The target is an Asp23/Gls24 family envelope stress response protein from Beutenbergia cavernae.

Target sequence: MPSPASRGRLVVTERALGKVVRHVLRDAPGVATSHAPRVACDIAGDRARIDVDVAIEWPRPAVEVCQAVVDALRSRLPREAGLQPDHIELTVVDVVAPAATATRRVE

Starting nanobody binder, numbered sequentially rather than by an antibody scheme: QVQLQESGGGSVQAGGSLRLSCVASGSVRSIIVADWYRQAPGKQRELVAGILSDSSTAYGDFVKGRFTISRDNAKNTVYLQMDSLKPEDTAVYYCAAILLLDSGKAYPYWGHGTQVTVSS

Computed backbone of the complex, before any changes:
């Protein structure tokens, strides 16, 4: 049977990958921190499928925030986990405004 | 399949007006939030205006009341009315939106951009 140390070094678990993804989300400006993000990761060899749900802070530019998250995942996962994210699905589950009124102030 | 398409760009003299449209097409239930950006050659892309599903709006500081964002939910369309145009408004204008699809999931989309040129 392979030794525990040898097996541990050869395999990045889906749980460990999820922690890296959550770290990326925590560092991303404009991702709302009031929601725990749902993260699902599937590993096949050196490739990964990443599904994430995020909430966006209004008035941050929502699509730009989403693109920055995707870009950060694409740059950091090969470097930090040795995995190629060959599919990233980012779903927006909420756009969170400040506690102010529905109309953001003008005039 | 699902896409955003800008239209209404073109050339205009300073002081003139243009109305940009951004249409979401495909199996789109609604626009959750839409933003207009612009990018001039050699400059960073900047937020022009944004509109949320409840019609709350935001504008970049340079707008100073000259532009108005609006939406027509029945047509899945967002508009940018640009009045009192200045040569410094010359840029490619991009629509970007979070679209709620018929599947019940919401995703980010970018349009292709439309050129606005303001001559003095």
């Amino acid at each position: 049977m392979p030794s525990p140390a040898s097996r541990g070094r050869l395999v990045v678990t889906e749980r460990a990958l999820g922690k890296v993804v959550r770290h990326v989300l925590r560092d991303a400006p404009g991702v709302a921190t009031s929601h725990a993000p749902r993260v699902a990761c599937d590993i096949a060899g050196d490739r990964a499928r990443i599904d994430v749900d995020v909430a966006i802070e209004w008035p941050r530019p929502a699509v730009e925030v989403c693109q920055a998250v995707v870009d950060a995942l694409r740059s950091r996962l090969p470097r930090e986990a040795g995995l190629q994210p060959d599919h990233i699905e980012l779903t927006v589950v909420d756009v969170v405004a400040p506690a102010a009124t529905a109309t953001r102030r003008v005039e | 399949q699902v896409q955003l398409q800008e239209s209404g760009g073109g050339s205009v003299q300073a002081g003139g007006s243009l109305r940009l449209s951004c249409v979401a097409s495909g199996s789109v239930r609604s626009i959750i939030v839409a933003d207009w950006y612009r990018q001039a050659p050699g400059k960073q892309r900047e937020l022009v205006a944004g509109i949320l599903s409840d019609s709350s709006t935001a504008y970049g500081d340079f707008v100073k009341g000259r532009f108005t964002i609006s939406r027509d939910n029945a047509k899945n369309t967002v508009y940018l009315q640009m009045d009192s145009l200045k040569p410094e408004d010359t840029a490619v204008y991009y629509c970007a939106a979070i679209l709620l699809l018929d599947s019940g999931k919401a995703y980010p989309y970018w349009g292709h951009g439309t050129q606005v040129t303001v001559s003095s």

All structures and outcomes here are computed, not measured, and each change in binding reflects how a structure prediction model rates that variant's interface.

Q: What happens with proline in place of the binder's Ala96, a CDR3 residue that rests against Val63 in the target's helix?

A: The result is a predicted loss, so the starting design remains the parent, the best so far and the base for the next mutation. Proline still meets target Val63. Its ring and missing amide hydrogen may suit the binder's backbone poorly here.

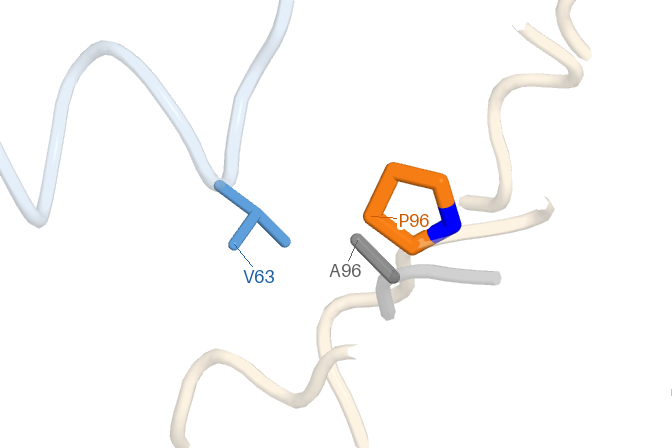
Proline in place of Ala96 beside target Val63, with the old side chain gray, the new one orange and target residues blue. In every panel, a dashed line is a polar contact in that particular model; a bond that most other predictions lack is treated as absent in the text.

Q: In CDR3, the binder's Lys105 forms a salt bridge with Glu89 and lies against Thr91, both on a target strand. How does histidine fare in its place?

A: The modelled interface deteriorates, and the parent stays. Histidine only grazes target Thr91 and makes no salt bridge, probably because it is shorter and mostly uncharged.

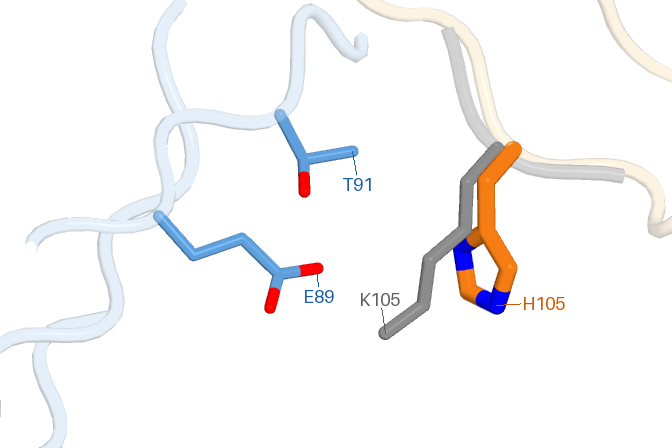
Histidine in place of Lys105, with target Glu89 and Thr91.

Q: What about arginine in place of that same Lys105, together with arginine in place of the binder's Tyr109, a CDR3 residue that skims target Val63?

A: The calculation disfavors the pair, and neither is kept. Arg105 preserves both of lysine's contacts and adds a hydrogen bond to target Thr91, while Arg109 remains at the fringe of target Val63. These contacts do not explain the loss, which could come from either mutation.

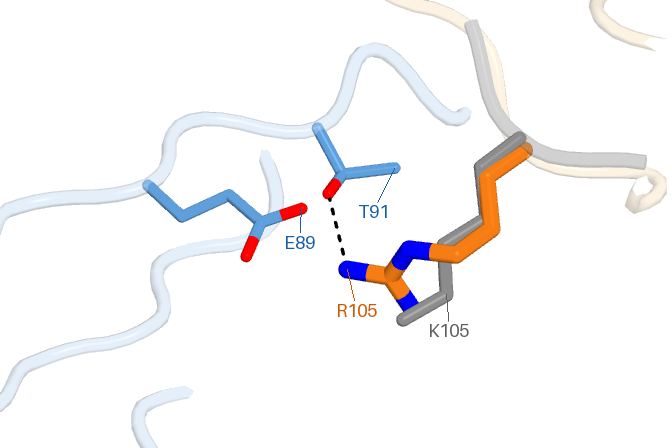
Arginine in place of Lys105, with target Glu89 and Thr91.

Q: The binder's Ser56, in CDR2, brushes Trp58 in a target loop. What does valine in its place do?

A: It is predicted to be harmful, so serine stays. Valine does sit more closely against the target's tryptophan. The added contact may fail to repay the cost of putting a branched, nonpolar side chain in a loop position that suits serine.

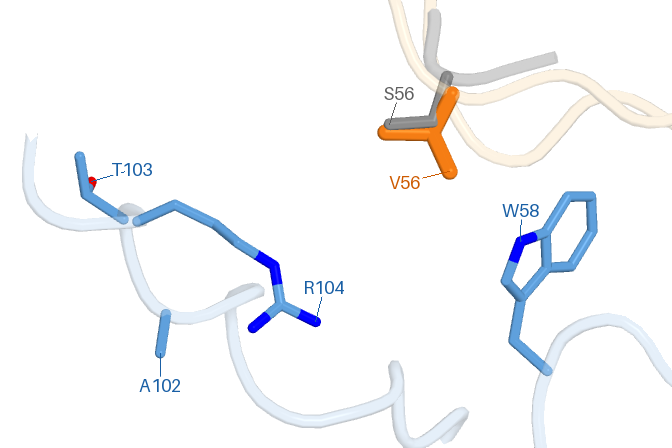
Valine in place of Ser56, with target Trp58, Ala102, Thr103 and Arg104.

Q: How does the design respond to glutamate in place of the binder's Tyr107, a CDR3 residue that lies against target Glu89 and hydrogen-bonds to it?

A: A predicted loss follows, leaving the parent unchanged. The hydrogen bond is gone and two negative charges now sit close together, so repulsion is a likely cause. The binder's Val33 also loses contact with target Trp58.

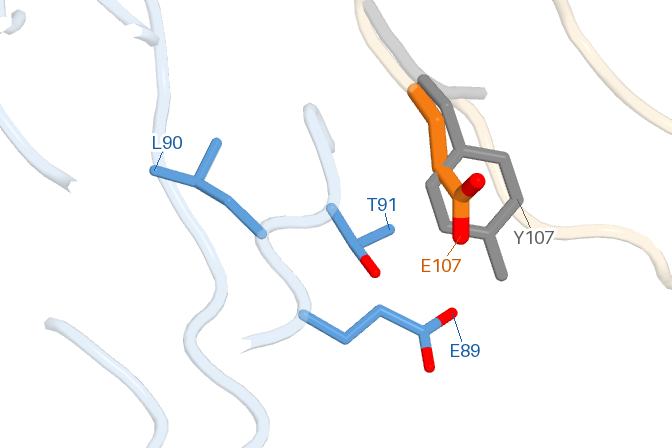
Glutamate in place of Tyr107, with target Glu89, Leu90 and Thr91.

Q: The binder's Ala106, in CDR3, nestles against target Val92 and shares a backbone hydrogen bond with it. What comes of glutamine in its place, along with arginine in place of Tyr109 at the edge of target Val63?

A: The modelled interface deteriorates sharply, and both mutations are dropped. The model cannot place the binder with confidence, so there are no new contacts to interpret. Glutamine may crowd the spot where the backbones meet, though this design does not separate it from the arginine.

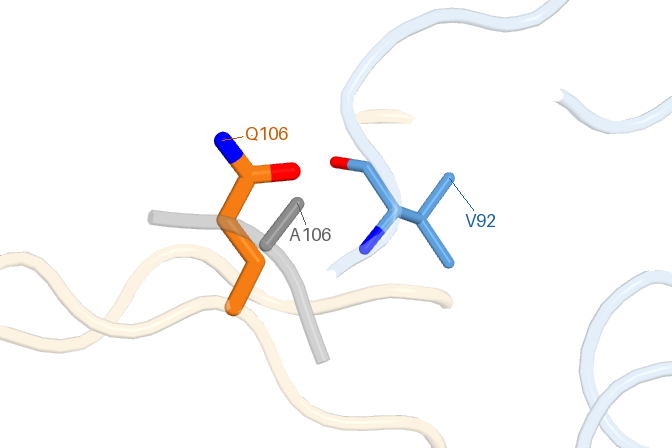
Glutamine in place of Ala106, with target Val92.

Q: What is the effect of threonine in place of the binder's Asp35, a CDR1 residue that hydrogen-bonds to the backbone of target Ala62?

A: The predicted loss is large, and aspartate is retained. No reliable binding arrangement emerges. A carboxylate is well suited to the exposed amide groups at the start of a helix, where target Ala62 lies, and threonine probably cannot fill that role.

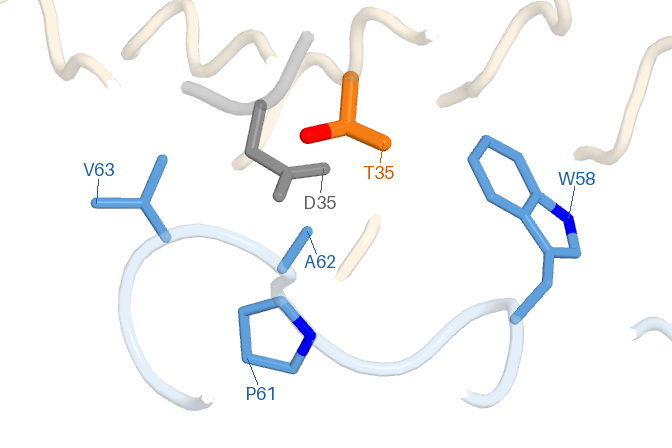
Threonine in place of Asp35, with target Trp58, Pro61, Ala62 and Val63.

Q: In CDR3, the binder's Ile98 touches target Ala62, Val63 and Val92, spanning helix and strand. What does proline in its place bring?

A: This design is strongly disfavored by the calculation and is set aside. The binder's position on the target becomes uncertain. Proline likely fills this hydrophobic site poorly, and it may also distort CDR3.

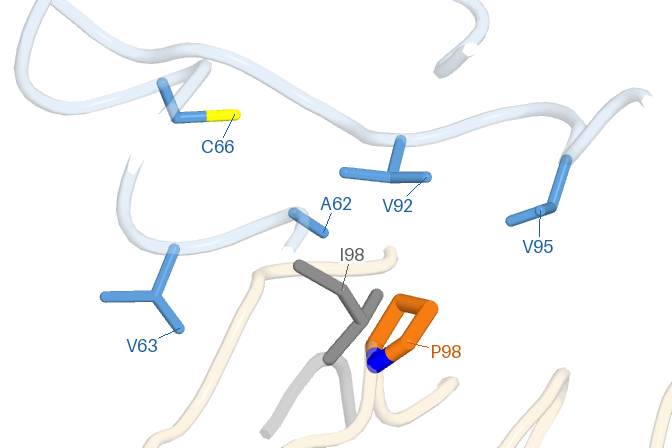
Proline in place of Ile98, with target Ala62, Val63, Cys66, Val92 and Val95.

Q: The binder's Ile32, in CDR1, makes only glancing contact with target Val95. What happens with tryptophan in its place?

A: The modelled interface improves, and this design becomes the parent. Tryptophan lies against target Val92 and Val93, although the binder's Lys105 slips off target Thr91. The broad ring probably covers nonpolar surface that isoleucine could not reach.

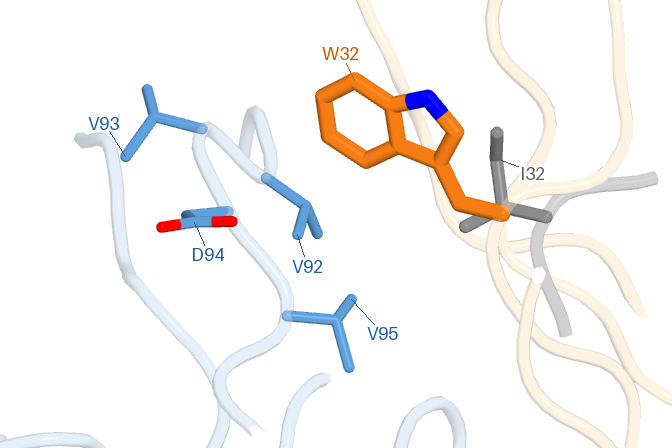
Tryptophan in place of Ile32, with target Val92, Val93, Asp94 and Val95.

Q: What about glycine in place of the binder's Ala97, a CDR3 residue that hardly meets target Val63?

A: The mutation is predicted to be harmless, but it offers no advantage and is not carried forward. Glycine is just as marginal a neighbor of target Val63, suggesting that alanine's methyl group adds little to the interface.

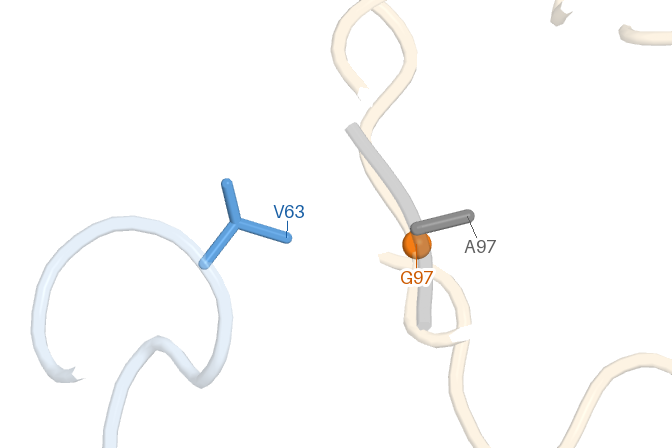
Glycine in place of Ala97, with target Val63.

Q: How does histidine do in place of the binder's Ala106, which touches target Val92 and pairs with its backbone?

A: It brings a large predicted loss, so the parent stands. Histidine keeps both interactions, and the binder's Lys105 regains target Thr91 while its Trp110 leaves target Glu64. These modest changes do not account for so large a drop. Taken with the glutamine design, the result suggests little room for a bigger side chain.

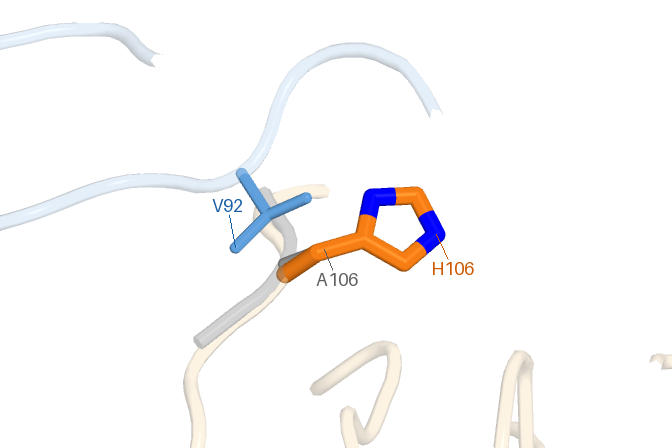
Histidine in place of Ala106, with target Val92.

Q: In CDR2, the binder's Leu52 contacts target Trp58 and Val95, and its Ala58 also rests on target Trp58. What follows from threonine in place of Leu52 and lysine in place of Ala58?

A: Together they give a predicted gain, and both pass into the new parent. Thr52 keeps target Trp58 but gives up Val95. Lys58 runs along target Trp58 and Pro59 and hydrogen-bonds to the backbone of Pro59 and Arg60, while the binder's Lys105 and Tyr107 settle against target Thr91. Lysine's long stem and terminal amine plausibly suit a loop offering both rings and carbonyls, but neither mutation is tested alone.

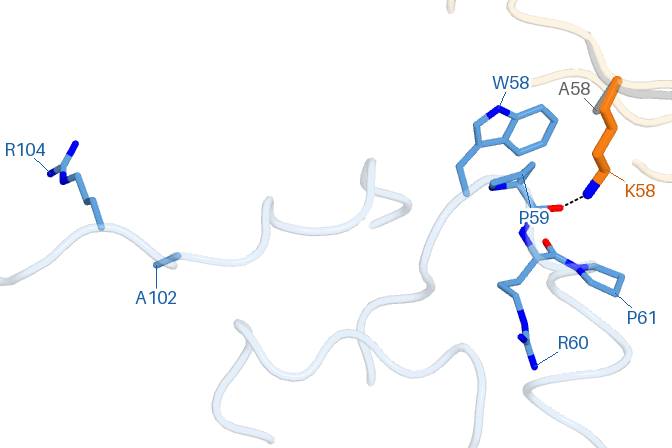
Lysine in place of Ala58, with target Trp58, Pro59, Arg60 and Pro61.

Q: The binder's Val33, in CDR1, sits against target Trp58. What does the model make of methionine in its place?

A: Methionine is predicted to be very harmful, and valine stays. The longer side chain contacts target Ala62 and Val95 instead of Trp58. That exchange alone is no clear explanation, though the space may favor a compact, branched residue.

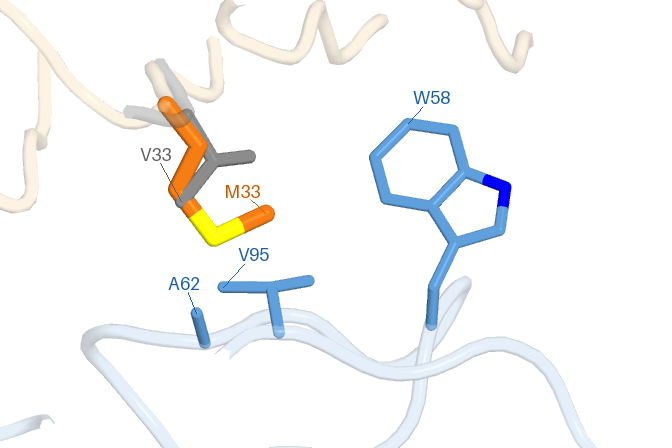
Methionine in place of Val33, with target Trp58, Ala62 and Val95.

Q: What happens with tryptophan in place of the binder's Ile98, amid target Ala62, Val63 and Val92?

A: The modelled interface deteriorates badly, and the mutation is discarded. Tryptophan meets target Val63 and Cys66, and the binder shifts on the target. Its Val33 leaves target Trp58, its Tyr37 stops resting on target Glu64, and its Lys58 loses the hydrogen bond to target Pro59. The ring seems too bulky here, so with proline also disfavored, the site appears to need a close fit in size and shape.

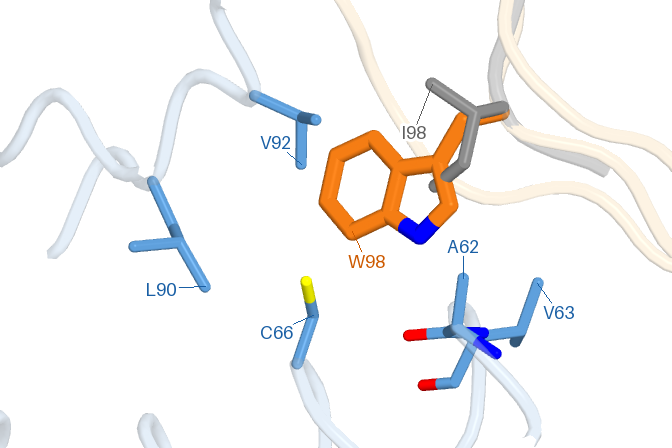
Tryptophan in place of Ile98, with target Ala62, Val63, Cys66, Leu90 and Val92.

Q: How does the design fare with histidine in place of the binder's Tyr109, which only skims target Val63?

A: The prediction is essentially unchanged, and the parent keeps its tyrosine. Histidine is equally peripheral to target Val63, so the choice between these rings probably matters little.

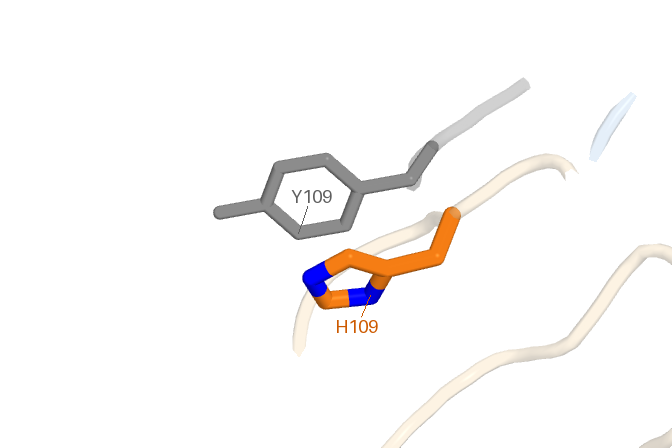
Histidine in place of Tyr109, with no target residue near enough to be drawn.

Q: What does methionine do in place of the binder's Ala96, which rests on target Val63?

A: It causes a large predicted loss and is not kept. Methionine still touches target Val63, so the contacts reveal no cause. Since proline is also disfavored, this may be a tight spot that best accommodates alanine.

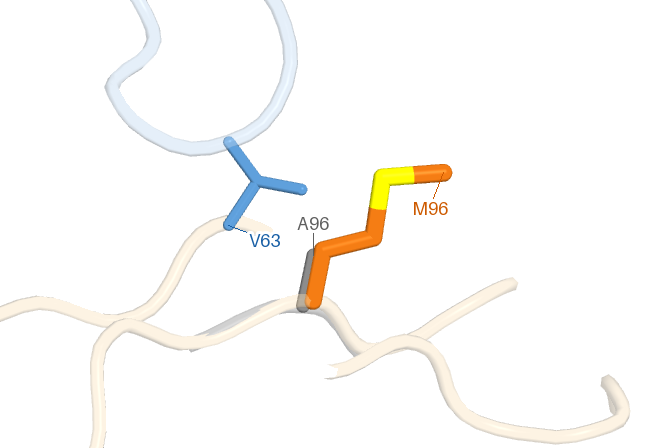
Methionine in place of Ala96, with target Val63.

Q: The binder's Gly50, in CDR2, grazes target Trp58, and its Lys105 engages target Glu89 and Thr91. What results from tryptophan in place of Gly50 and serine in place of Lys105?

A: The calculation strongly disfavors the combination, and the parent holds. Trp50 lies on target Trp58 and Pro59, while Ser105 has no lasting contact. The binder's Leu47 and Ser56 gain contact with target Pro61 and Trp58, respectively. However, its Val33 leaves target Trp58, and its Asp35 and Lys58 lose their hydrogen bonds to target Ala62 and Pro59. Crowding by tryptophan, the missing salt bridge or both could be responsible.

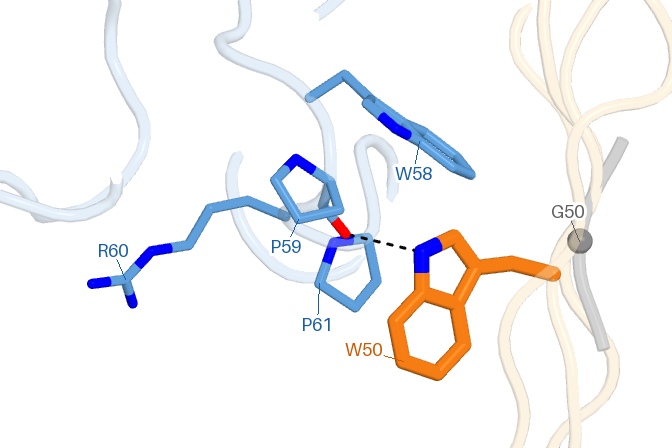
Tryptophan in place of Gly50, with target Trp58, Pro59, Arg60 and Pro61.

Q: In CDR3, the binder's Pro108 touches Val63 and Cys66 of the target's helix. What about phenylalanine in its place?

A: The mutation is predicted to be helpful and joins the parent. Phenylalanine keeps those contacts and extends to target Gln67, Val70 and Leu90, probably filling a largely hydrophobic groove between helix and strand. The binder's Asp35 and Tyr37 gain hydrogen bonds to the backbone of target Val63 and Glu64, respectively, and its Val33 reaches target Ala62. Its Lys105 comes away from target Thr91.

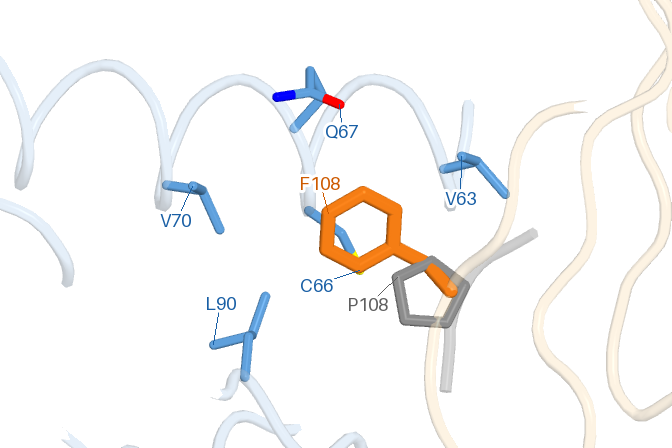
Phenylalanine in place of Pro108, with target Val63, Cys66, Gln67, Val70 and Leu90.

Q: The binder's Thr52 rests on target Trp58, while its Tyr107 lies against target Glu89 and Thr91 and hydrogen-bonds to Glu89. What comes of asparagine in place of Thr52 and histidine in place of Tyr107?

A: The modelled interface holds about level, so the parent is retained. Both new residues preserve the packing. His107 hydrogen-bonds to the backbone of target Leu90 instead of to Glu89, and the binder's Ser56 gains a hydrogen bond to target Trp58. One polar contact may substitute for another, or the two mutations may offset each other.

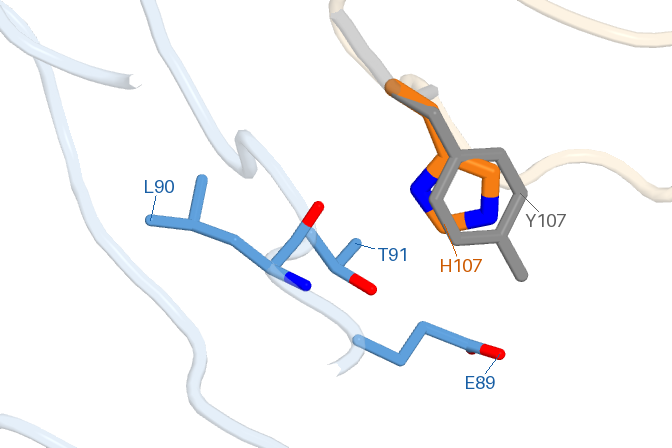
Histidine in place of Tyr107, with target Glu89, Leu90 and Thr91.

Q: Which design is best overall?

A: It is the one with tryptophan in place of Ile32, threonine in place of Leu52, lysine in place of Ala58 and phenylalanine in place of Pro108. The calculation favors it far above the start and models its interface confidently.

Final sequence: QVQLQESGGGSVQAGGSLRLSCVASGSVRSIWVADWYRQAPGKQRELVAGITSDSSTKYGDFVKGRFTISRDNAKNTVYLQMDSLKPEDTAVYYCAAILLLDSGKAYFYWGHGTQVTVSS

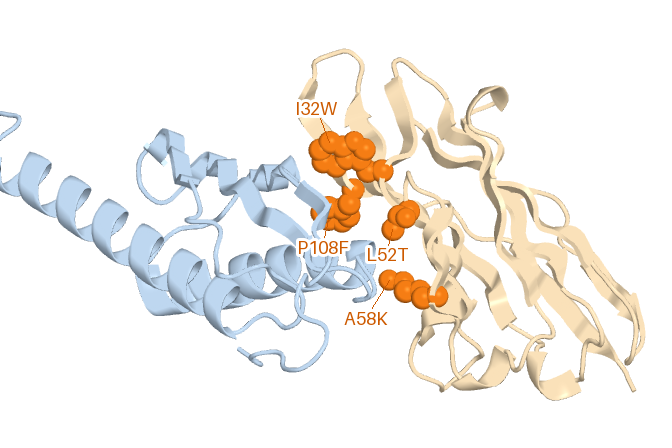
The whole final complex, with the target pale blue, the binder pale orange and the side chains that differ from the start as orange spheres.

Q: What does this target want from a binder?

A: The predictions favor large aromatic side chains where nonpolar target surface lies within reach: binder Trp32 over target Val92 and Val93, and binder Phe108 between the target's helix and Leu90. Nearby, they favor keeping the binder's compact Val33, Ala96, Ile98 and Ala106, the last pairing with the backbone of target Val92.

The favored polar contacts are binder Asp35 at the backbone of target Ala62 and Val63, and binder Lys58, introduced with Thr52, along the target loop from Trp58 to Arg60. The binder's framework supports the modelled interface, with Tyr37 and Arg45 at target Glu64, Leu47 at target Pro61, and Trp110 at target Val63 and Gln67, though none of these is varied. Near target Glu89, a ring that can hydrogen-bond appears to suit binder position 107. Every design replacing binder Lys105 is disfavored, although its salt bridge is not among the final design's contacts.

In the binder, the predictions argue against extra bulk at positions 33, 96, 98 and 106, proline at 96 or 98, threonine at 35, valine at 56 and a negative charge at 107. They favor added contact where there seems to be room for it and the backbone hydrogen bonds stay intact.